# Fitting an antibody to a DUF6573 family protein

A tryptophan sits on a helix of this DUF6573 family protein from Paenibacillus alvei, its broad ring surrounded by a mix of charged and nonpolar side chains. The binder facing it is an antibody Fv. All structures and binding effects here are predictions from computer models of the interface, not measurements.

Target sequence: MSNNKLEEIYGKVIHSYSRAESIADGSLIDVSEMAREAGFKLPVAMTRAVWGEYIVPSDEDMKLGQSVEGRLWDTLSVMFASARCCSRSEMSFSVVFVIDGNSPLKKLKAIIGPGDKFEPVLTVMMPEEE

Starting design: VH: EVQLQQSGPELVKPGASVKMSCKASGYTFTLSEIHWVKQKPGQGLEWIGYIDIQNGVKKYNEKFKGKATLTSDKSSSTAYMELSSLTSEDSAVYYCARLRAGGYWGQGTLVTVSA VL: DIVMTQSPATLSVTPGDRVSLSCRASQSIELILHWYRQKSHESPRLLIKYVADLESGIPSRFSGSGSGSDFTLSINSVEPEDVGVYYCQNGYSSSNTFGSGTKLEIK

A model of the two together, with the target as the first chain:
């Protein structure tokens, strides 16, 4: 939800950190380009926590064939498939990641909210994140 | 439009090696990963591995380590697979494929290993 | 690795029959399950992606269902051109695997 919409609904709020600023400082990672190829029609970003924990493989996993692009695609693909059954602005989904020779299933959360110009944007985050 | 063009059929002797190619054309963000799949006559599809043409990252099915070697040439958008120490068990059609985003497949390269 | 098990191995049918092909994953793959058909002397062709999404140009007699680890491809009324081998695929880039295939034949 944009700053202007928040002020409209809840009155004056403390100045908030913009989505553009979050992407610029790395708190959010813009993944919209690959998301469009997976079928998304709106901007997509993921939190630094998701990126560091699940999308960037360890050096050892890279040696075994894991890649940022592969893990990102798997995440976006599962999210896209899951979103087709969901009409809510918040959705949980689970992704298989190959980590340390195992194939654990990891839960993530996606939220649709307002961007800096009131446009709908999608943010992928850890289940415990706001 | 995405196309994968594979090299022609190979007739080779046991113990030899063979190298085949897969040239990718068309524009897409996901073009860079090329997967290789083996199919023996009358049998199913067996995944060999993939190579990313842009960064050289590769992964092998453990069964094919030491048998298959994946390489690429970024400037020509071409992936290569070399099979070594050939036996009759290696006689198959070998496909390259883009399995992400649309399931695009090359036409296959027939390898026949004959004494 | 995630093992994909298909059944039956062969299915012989009469045109007009309704058929169902089974695919089971050794662990949950959620919704990342794709179906291919391979006709004789051709490359595999994607029919259905993400369990139930028909590719452009695929007839509506084809449908897919399931989730988690158990999946089904159905053909409502089989036509002679449906002959071929059907493969399911775990579609994760990180762990791609194929099922053993189901051969569909006309009696």
């Amino acid at each position: 939800m944009s700053n202007n919409k928040l002020e409209e609904i809840y009155g004056k709020v403390i100045h908030s950190y913009s989505r553009a600023e979050s992407i610029a400082d790395g708190s959010l990672i813009d993944v919209s380009e690959m998301a469009r190829e997976a079928g998304f029609k709106l901007p997509v970003a993921m939190t630094r926590a998701v990126w560091g924990e699940y999308i960037v493989p360890s050096d050892e996993d890279m040696k075994l064939g894991q890649s940022v692009e592969g893990r990102l695609w798997d995440t976006l693909s599962v999210m896209f498939a899951s979103a087709r059954c969901c009409s809510r602005s918040e959705m949980s989904f689970s992704v298989v990641f190959v980590i340390d020779g195992n194939s654990p299933l990891k839960k993530l959360k996606a939220i649709i909210g307002p961007g800096d110009k009131f446009e709908p944007v999608l943010t992928v985050m850890m289940p415990e994140e706001e | 439009e995405v196309q994968l063009q594979q090299s022609g059929p190979e007739l080779v002797k046991p113990g030899a090696s063979v190298k085949m190619s897969c040239k990718a054309s068309g524009y897409t963000f996901t073009l860079s990963e090329i997967h290789w799949v083996k199919q023996k006559p009358g049998q199913g599809l067996e995944w060999i591995g993939y190579i990313d043409i842009q960064n050289g990252v590769k992964k092998y099915n453990e069964k094919f380590k030491g048998k298959a070697t994946l390489t690429s040439d970024k400037s020509s958008s071409t992936a290569y697979m070399e099979l070594s120490s050939l036996t009759s068990e290696d006689s198959a059609v070998y496909y390259c494929a883009r399995l992400r985003a649309g399931g695009y497949w090359g036409q296959g390269t027939l390898v026949t290993v004959s004494a | 690795d995630i093992v994909m098990t298909q059944s039956p191995a062969t299915l012989s049918v009469t045109p007009g029959d309704r058929v169902s092909l089974s695919c089971r994953a050794s662990q949950s793959i959620e919704l990342i399950l794709h179906w291919y058909r391979q006709k004789s002397h051709e490359s595999p062709r994607l029919l259905i992606k993400y369990v139930a999404d028909l590719e452009s140009g695929i007839p509506s007699r084809f449908s897919g269902s399931g989730s988690g680890s158990d999946f089904t491809l159905s053909i409502n009324s089989v036509e002679p051109e449906d002959v071929g081998v059907y493969y399911c695929q775990n579609g994760y880039s990180s762990s791609n695997t194929f099922g053993s295939g189901t051969k569909l034949e006309i009696k």

Numbering runs sequentially along each chain. At the start, heavy-chain T30, R100 and A101 touch that tryptophan, target W73, while the light chain lies along the target from D74 to R84 and reaches the strand holding V96. Each trial edits the template, meaning the best design so far.

## Trial 1

What happens with light-chain L31S, D53Y and Y92N together? Computed binding goes down sharply, and the variant cannot be placed reliably on the target.

In the template, L31 in CDR-L1 rests against target A81 and S82, and D53 in CDR-L2 forms a salt bridge with target R84. Y92 in CDR-L3 covers target D74, V78 and V96 and hydrogen-bonds to the V96 backbone. The edits give up nonpolar surface and a charge pair at once, so no single cause can be picked out.

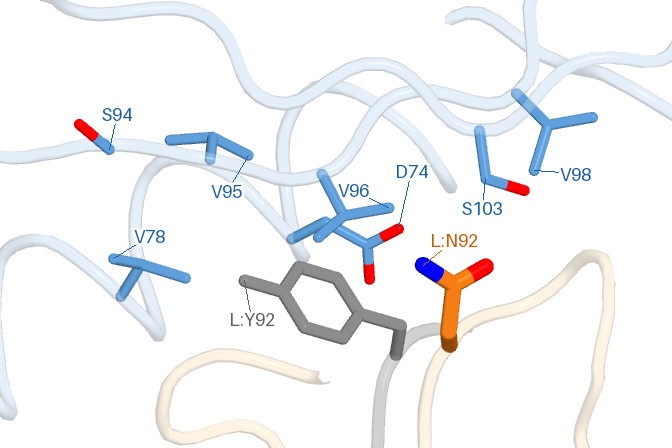
Light-chain Y92N, laid onto the template's pose near target D74, V78 and V96, with the old side chain gray, the new one orange and target residues blue. Each close-up shows one of several predicted models, with close polar atoms joined by dashes; some don't hold up in repeat predictions, and the text doesn't count them.

## Trial 2

How do heavy-chain T28D and R100S fare alongside light-chain Y50F? The variant is expected to be a much weaker binder, with no dependable pose.

Heavy-chain T28 in CDR-H1 only grazes target E37, but aspartate would bring a like charge near it. Serine at 100 in CDR-H3 removes the long side chain lying against target W73. Light-chain Y50 in CDR-L2, which contacts target S77 and A81, loses just its hydroxyl. Any of these could contribute.

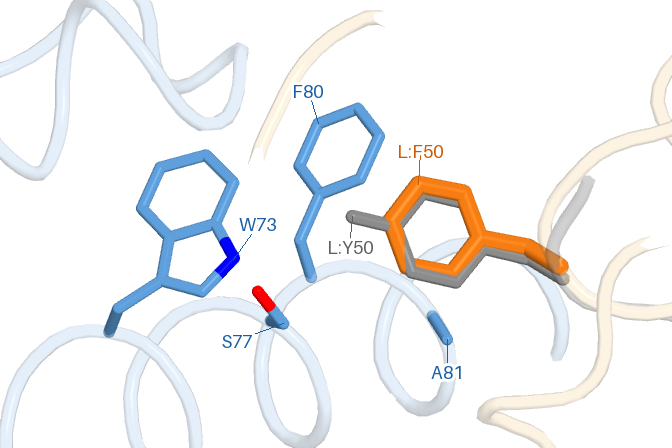
Light-chain Y50F beside target W73, S77, F80 and A81.

## Trial 3

What comes of light-chain E30A, Y92L and S93V? The set is predicted to be tolerated, with no clear gain, and the template stays.

Alanine at 30 in CDR-L1 loosens the contact with target S94. In CDR-L3, leucine at 92 still meets target D74 but loses the tyrosine's contacts with V78 and V96. Valine at 93 keeps the backbone hydrogen bond to D74 and adds packing against target G70 and W73. Heavy-chain R98 also gains a salt bridge to target E37, so gains may be offsetting losses.

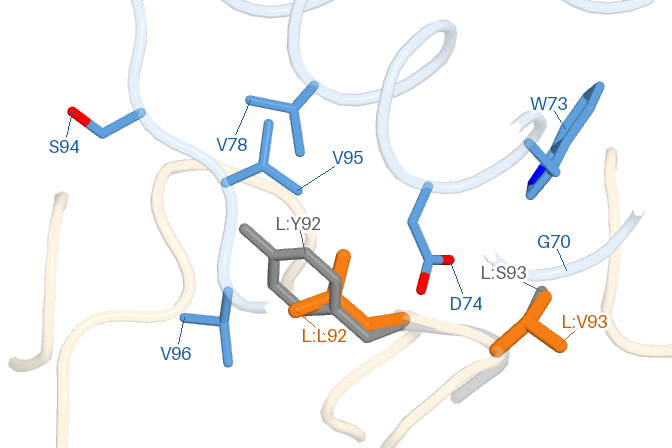
Light-chain Y92L and S93V with target G70, W73, D74, V78 and V96.

## Trial 4

What does heavy-chain E33I do in CDR-H1? Predicted binding is essentially unchanged, and the edit is not kept.

Glutamate and isoleucine both merely brush target S67 and G70, which may be why such different chemistry matters so little. Around target E37, heavy-chain R98 and R100 gain salt bridges while heavy-chain T30 loses a hydrogen bond.

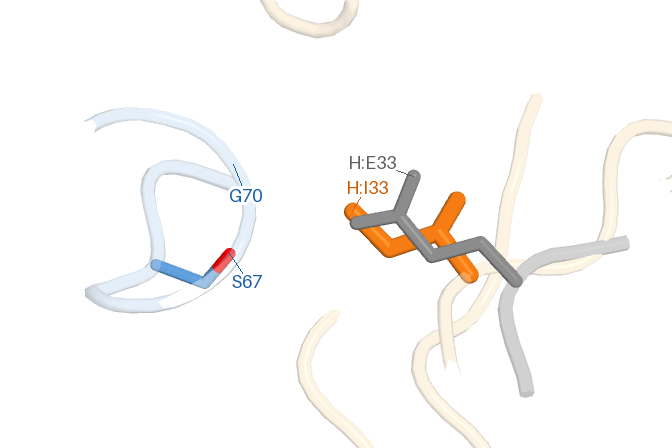
Heavy-chain E33I near target S67 and G70.

## Trial 5

How does light-chain E30L affect the design? It is predicted to bind more weakly, so glutamate remains.

Leucine trades the glutamate's contact with target S94 for one with target L105. Light-chain Q27 loses its hydrogen bond to the backbone of target S103, though heavy-chain R100 gains one through its backbone to target W73. Pairing two leucines looks attractive, but it may shift CDR-L1 unfavorably. Alanine was accommodated here in trial 3, among other edits, so the lost charge is an unlikely full explanation.

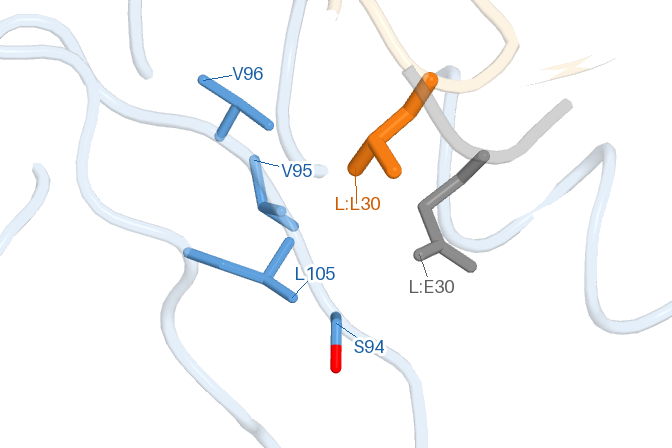
Light-chain E30L with target S94, V96 and L105.

## Trial 6

What follows from light-chain D53W? The edit is predicted to be severely damaging and is dropped, with the modelled pose now uncertain.

Aspartate pairs with the positive charge of target R84, whereas tryptophan is neutral and far bulkier. Tyrosine here was also part of the steep decline in trial 1, suggesting that a large ring suits this spot poorly.

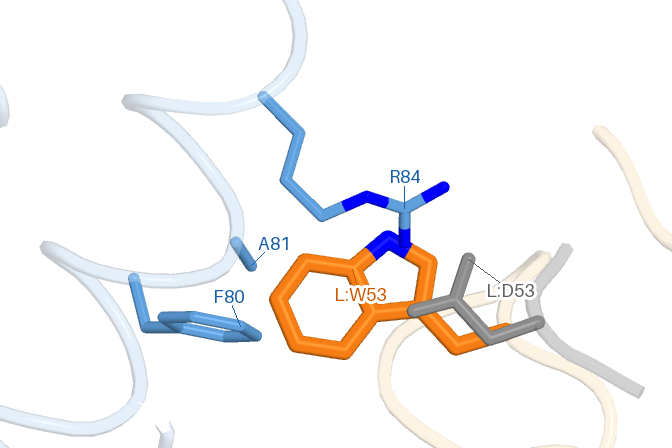
Light-chain D53W, laid onto the template's pose near target F80, A81 and R84.

## Trial 7

What is the effect of light-chain S95L in CDR-L3? Computed binding goes up, and this variant becomes the template.

Serine hardly reaches target V98, while leucine settles against it. Since this is the only edit, the likely explanation is that the longer nonpolar side chain shields a hydrophobic surface from water.

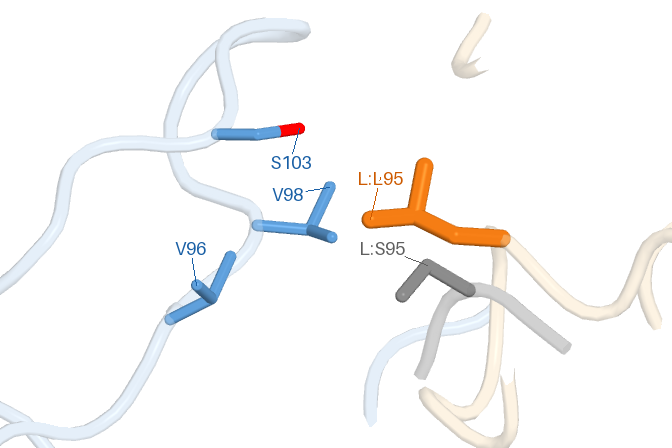
Light-chain S95L with target V96, V98 and S103.

## Trial 8

Where do heavy-chain L31K and N55S, with light-chain A52S, take the design? The result is expected to be a stronger binder, and all three edits enter the template.

Heavy-chain position 31 in CDR-H1 leaves target E69 and W73 and, as lysine, forms a salt bridge with target E33. Serine at 55 in CDR-H2 gives up the asparagine's hydrogen bond to E69, while neighboring Q54 now packs against that glutamate. Light-chain S52 in CDR-L2 hydrogen-bonds to target R84, where alanine had no lasting contact.

Heavy-chain R100 gains a salt bridge to target E37 but loses its hydrogen bond to the target G70 backbone, and heavy-chain T30 loses its bonds to E37. Better charge and polar pairing plausibly outweighs the losses, though the credit cannot be divided.

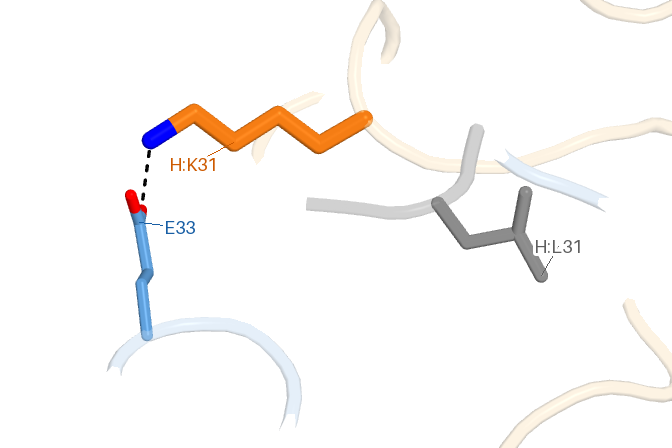
Heavy-chain L31K at target E33, with the old binder laid onto the new pose.

## Trial 9

What about heavy-chain K31Y? Predicted binding is reduced, and the template keeps its lysine.

Tyrosine lies against target M34 and E69 instead of forming the salt bridge with target E33. Heavy-chain Q54 also loses its packing on E69. The comparison suggests that a positive charge serves this acidic patch better than a neutral ring.

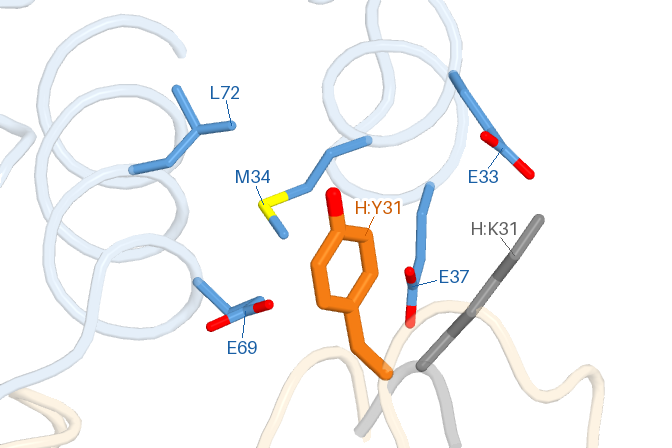
Heavy-chain K31Y among target E33, M34, E37 and E69.

## Trial 10

How does the template respond to light-chain Y50N? Computed binding stays about level, and tyrosine is retained.

Asparagine loses the ring's contacts with target S77 and F80 but keeps A81 and the backbone hydrogen bond to R84. Elsewhere, heavy-chain K59 meets target G65, and light-chain Q27 loses its bond to target S103. The ring appears dispensable, which leaves unclear what part the milder Y50F played in trial 2.

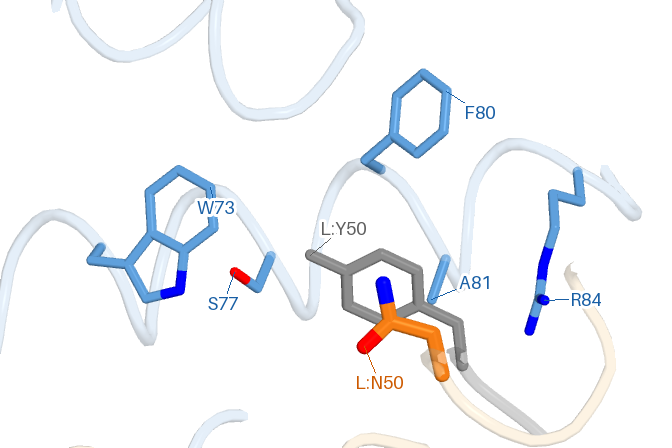
Light-chain Y50N with target S77, F80, A81 and R84.

## Trial 11

What results from heavy-chain R100T with light-chain Q27R and S93T? Together they are predicted to be tolerated without a clear benefit, so none is carried forward.

Heavy-chain T100 still touches target W73 but loses the salt bridge to E37. Light-chain R27 in CDR-L1 preserves the hydrogen bond to the target S103 backbone and adds contact with V96. Light-chain T93 keeps the serine's bonds to target D74, though not the one to G70.

In CDR-H2, D52 and V57 gain packing on target E69, M62 and Q66, while light-chain E30 leaves target S94. Arginine at 100 is evidently replaceable in this combination.

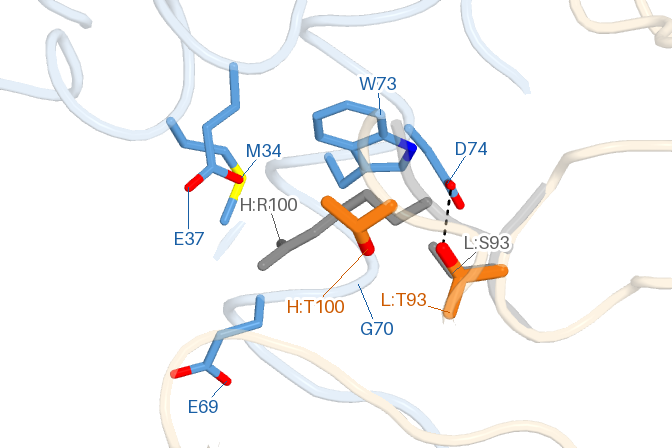
Light-chain S93T and heavy-chain R100T near target E37, G70, W73 and D74.

## Trial 12

What happens when heavy-chain R98Y joins light-chain L31S and Y50G? The variant is predicted to bind much more weakly and is set aside.

Tyrosine at 98 in CDR-H3 loses the salt bridge to target E37 and finds no stable replacement. The two shortened light-chain residues only skim the helix around target A81, which both previously packed against. The salt bridge from heavy-chain K31 to target E33 disappears too. Lost charge pairing and lost packing are both plausible causes. Light-chain L31S also featured in trial 1, but is never tested alone.

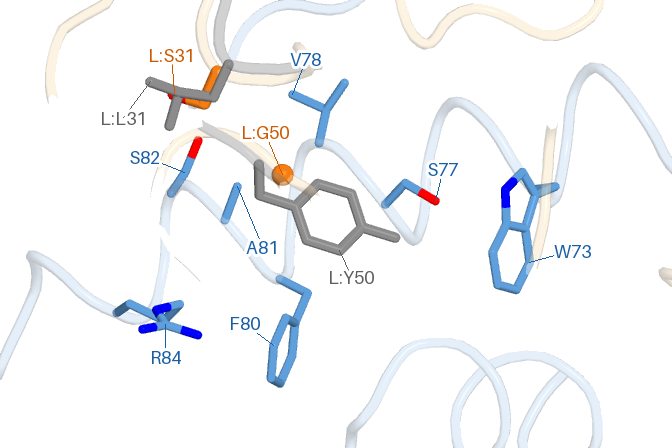
Light-chain Y50G and L31S along target S77, V78, F80, A81 and S82.

## Trial 13

How do heavy-chain I34M and Q54K work with light-chain S93I? Predicted binding is improved, and the template takes on all three.

Heavy-chain position 34 has no persistent target contact before or after. Lysine at 54 keeps the packing on target E69 and adds a salt bridge, while an unfavorable close approach between heavy-chain D52 and E69 disappears. Heavy-chain V57 spreads onto target M62 and Q66.

Light-chain I93 exchanges the serine's side-chain hydrogen bonds for packing across target G70, W73 and D74, keeping its backbone bond to D74. Both the charge pairing and the nonpolar cover could help, but neither is isolated.

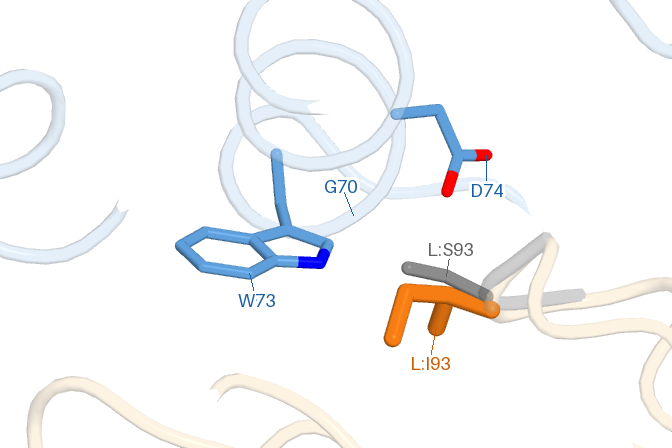
Light-chain S93I with target G70, W73 and D74.

## Trial 14

What does light-chain D53E change? Predicted binding is much the same, and aspartate stays.

The longer glutamate loses the packing and salt bridge with target R84, making only glancing contact with it and F80. That bridge therefore seems inessential, and the tryptophan's cost in trial 6 may reflect its bulk or the missing negative charge.

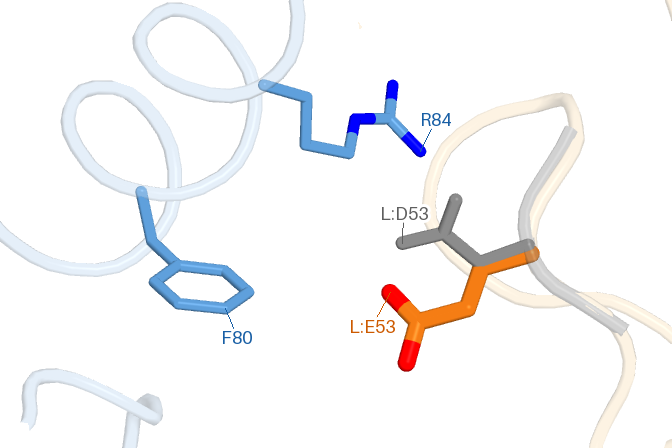
Light-chain D53E near target F80 and R84.

## What this target wants

The best design is the one from trial 13, expected to be a far stronger binder than the start, with a confidently modelled interface. It carries heavy-chain L31K, I34M, Q54K and N55S, and light-chain A52S, S93I and S95L.

Final design: VH: EVQLQQSGPELVKPGASVKMSCKASGYTFTKSEMHWVKQKPGQGLEWIGYIDIKSGVKKYNEKFKGKATLTSDKSSSTAYMELSSLTSEDSAVYYCARLRAGGYWGQGTLVTVSA VL: DIVMTQSPATLSVTPGDRVSLSCRASQSIELILHWYRQKSHESPRLLIKYVSDLESGIPSRFSGSGSGSDFTLSINSVEPEDVGVYYCQNGYISLNTFGSGTKLEIK

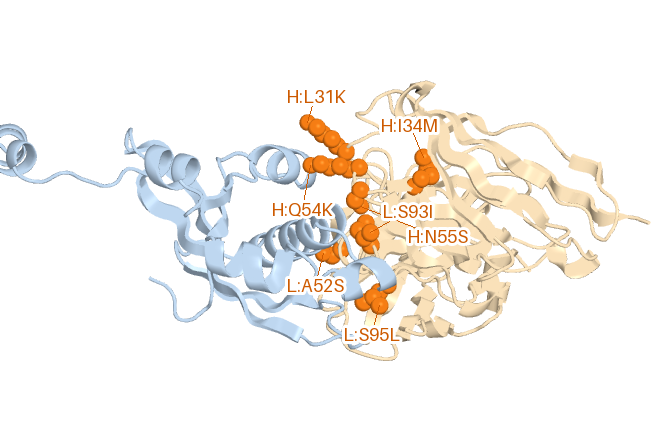
The whole final complex, with the target pale blue, the binder pale orange and side chains that differ from the start as orange spheres.

The predictions favor positive heavy-chain side chains opposite the target's glutamates: K31 for E33, K54 for E69, and R98 and R100 for E37. The lysine at 31 has the most direct support.

They also favor nonpolar cover from the light chain, most clearly L95 on target V98. In the best design, light-chain I93 and heavy-chain R100 and A101 meet target W73. Light-chain L31, I32, Y50 and Y92 line the target from D74 to S82, although position 50 tolerates asparagine. Opposite target R84, small polar or acidic residues fit at light-chain 52 and 53.

The predictions argue against a bulky ring at light-chain 53, leucine at light-chain 30 and tyrosine at heavy-chain 31. They also caution against shrinking light-chain 31 and 50 while removing heavy-chain R98.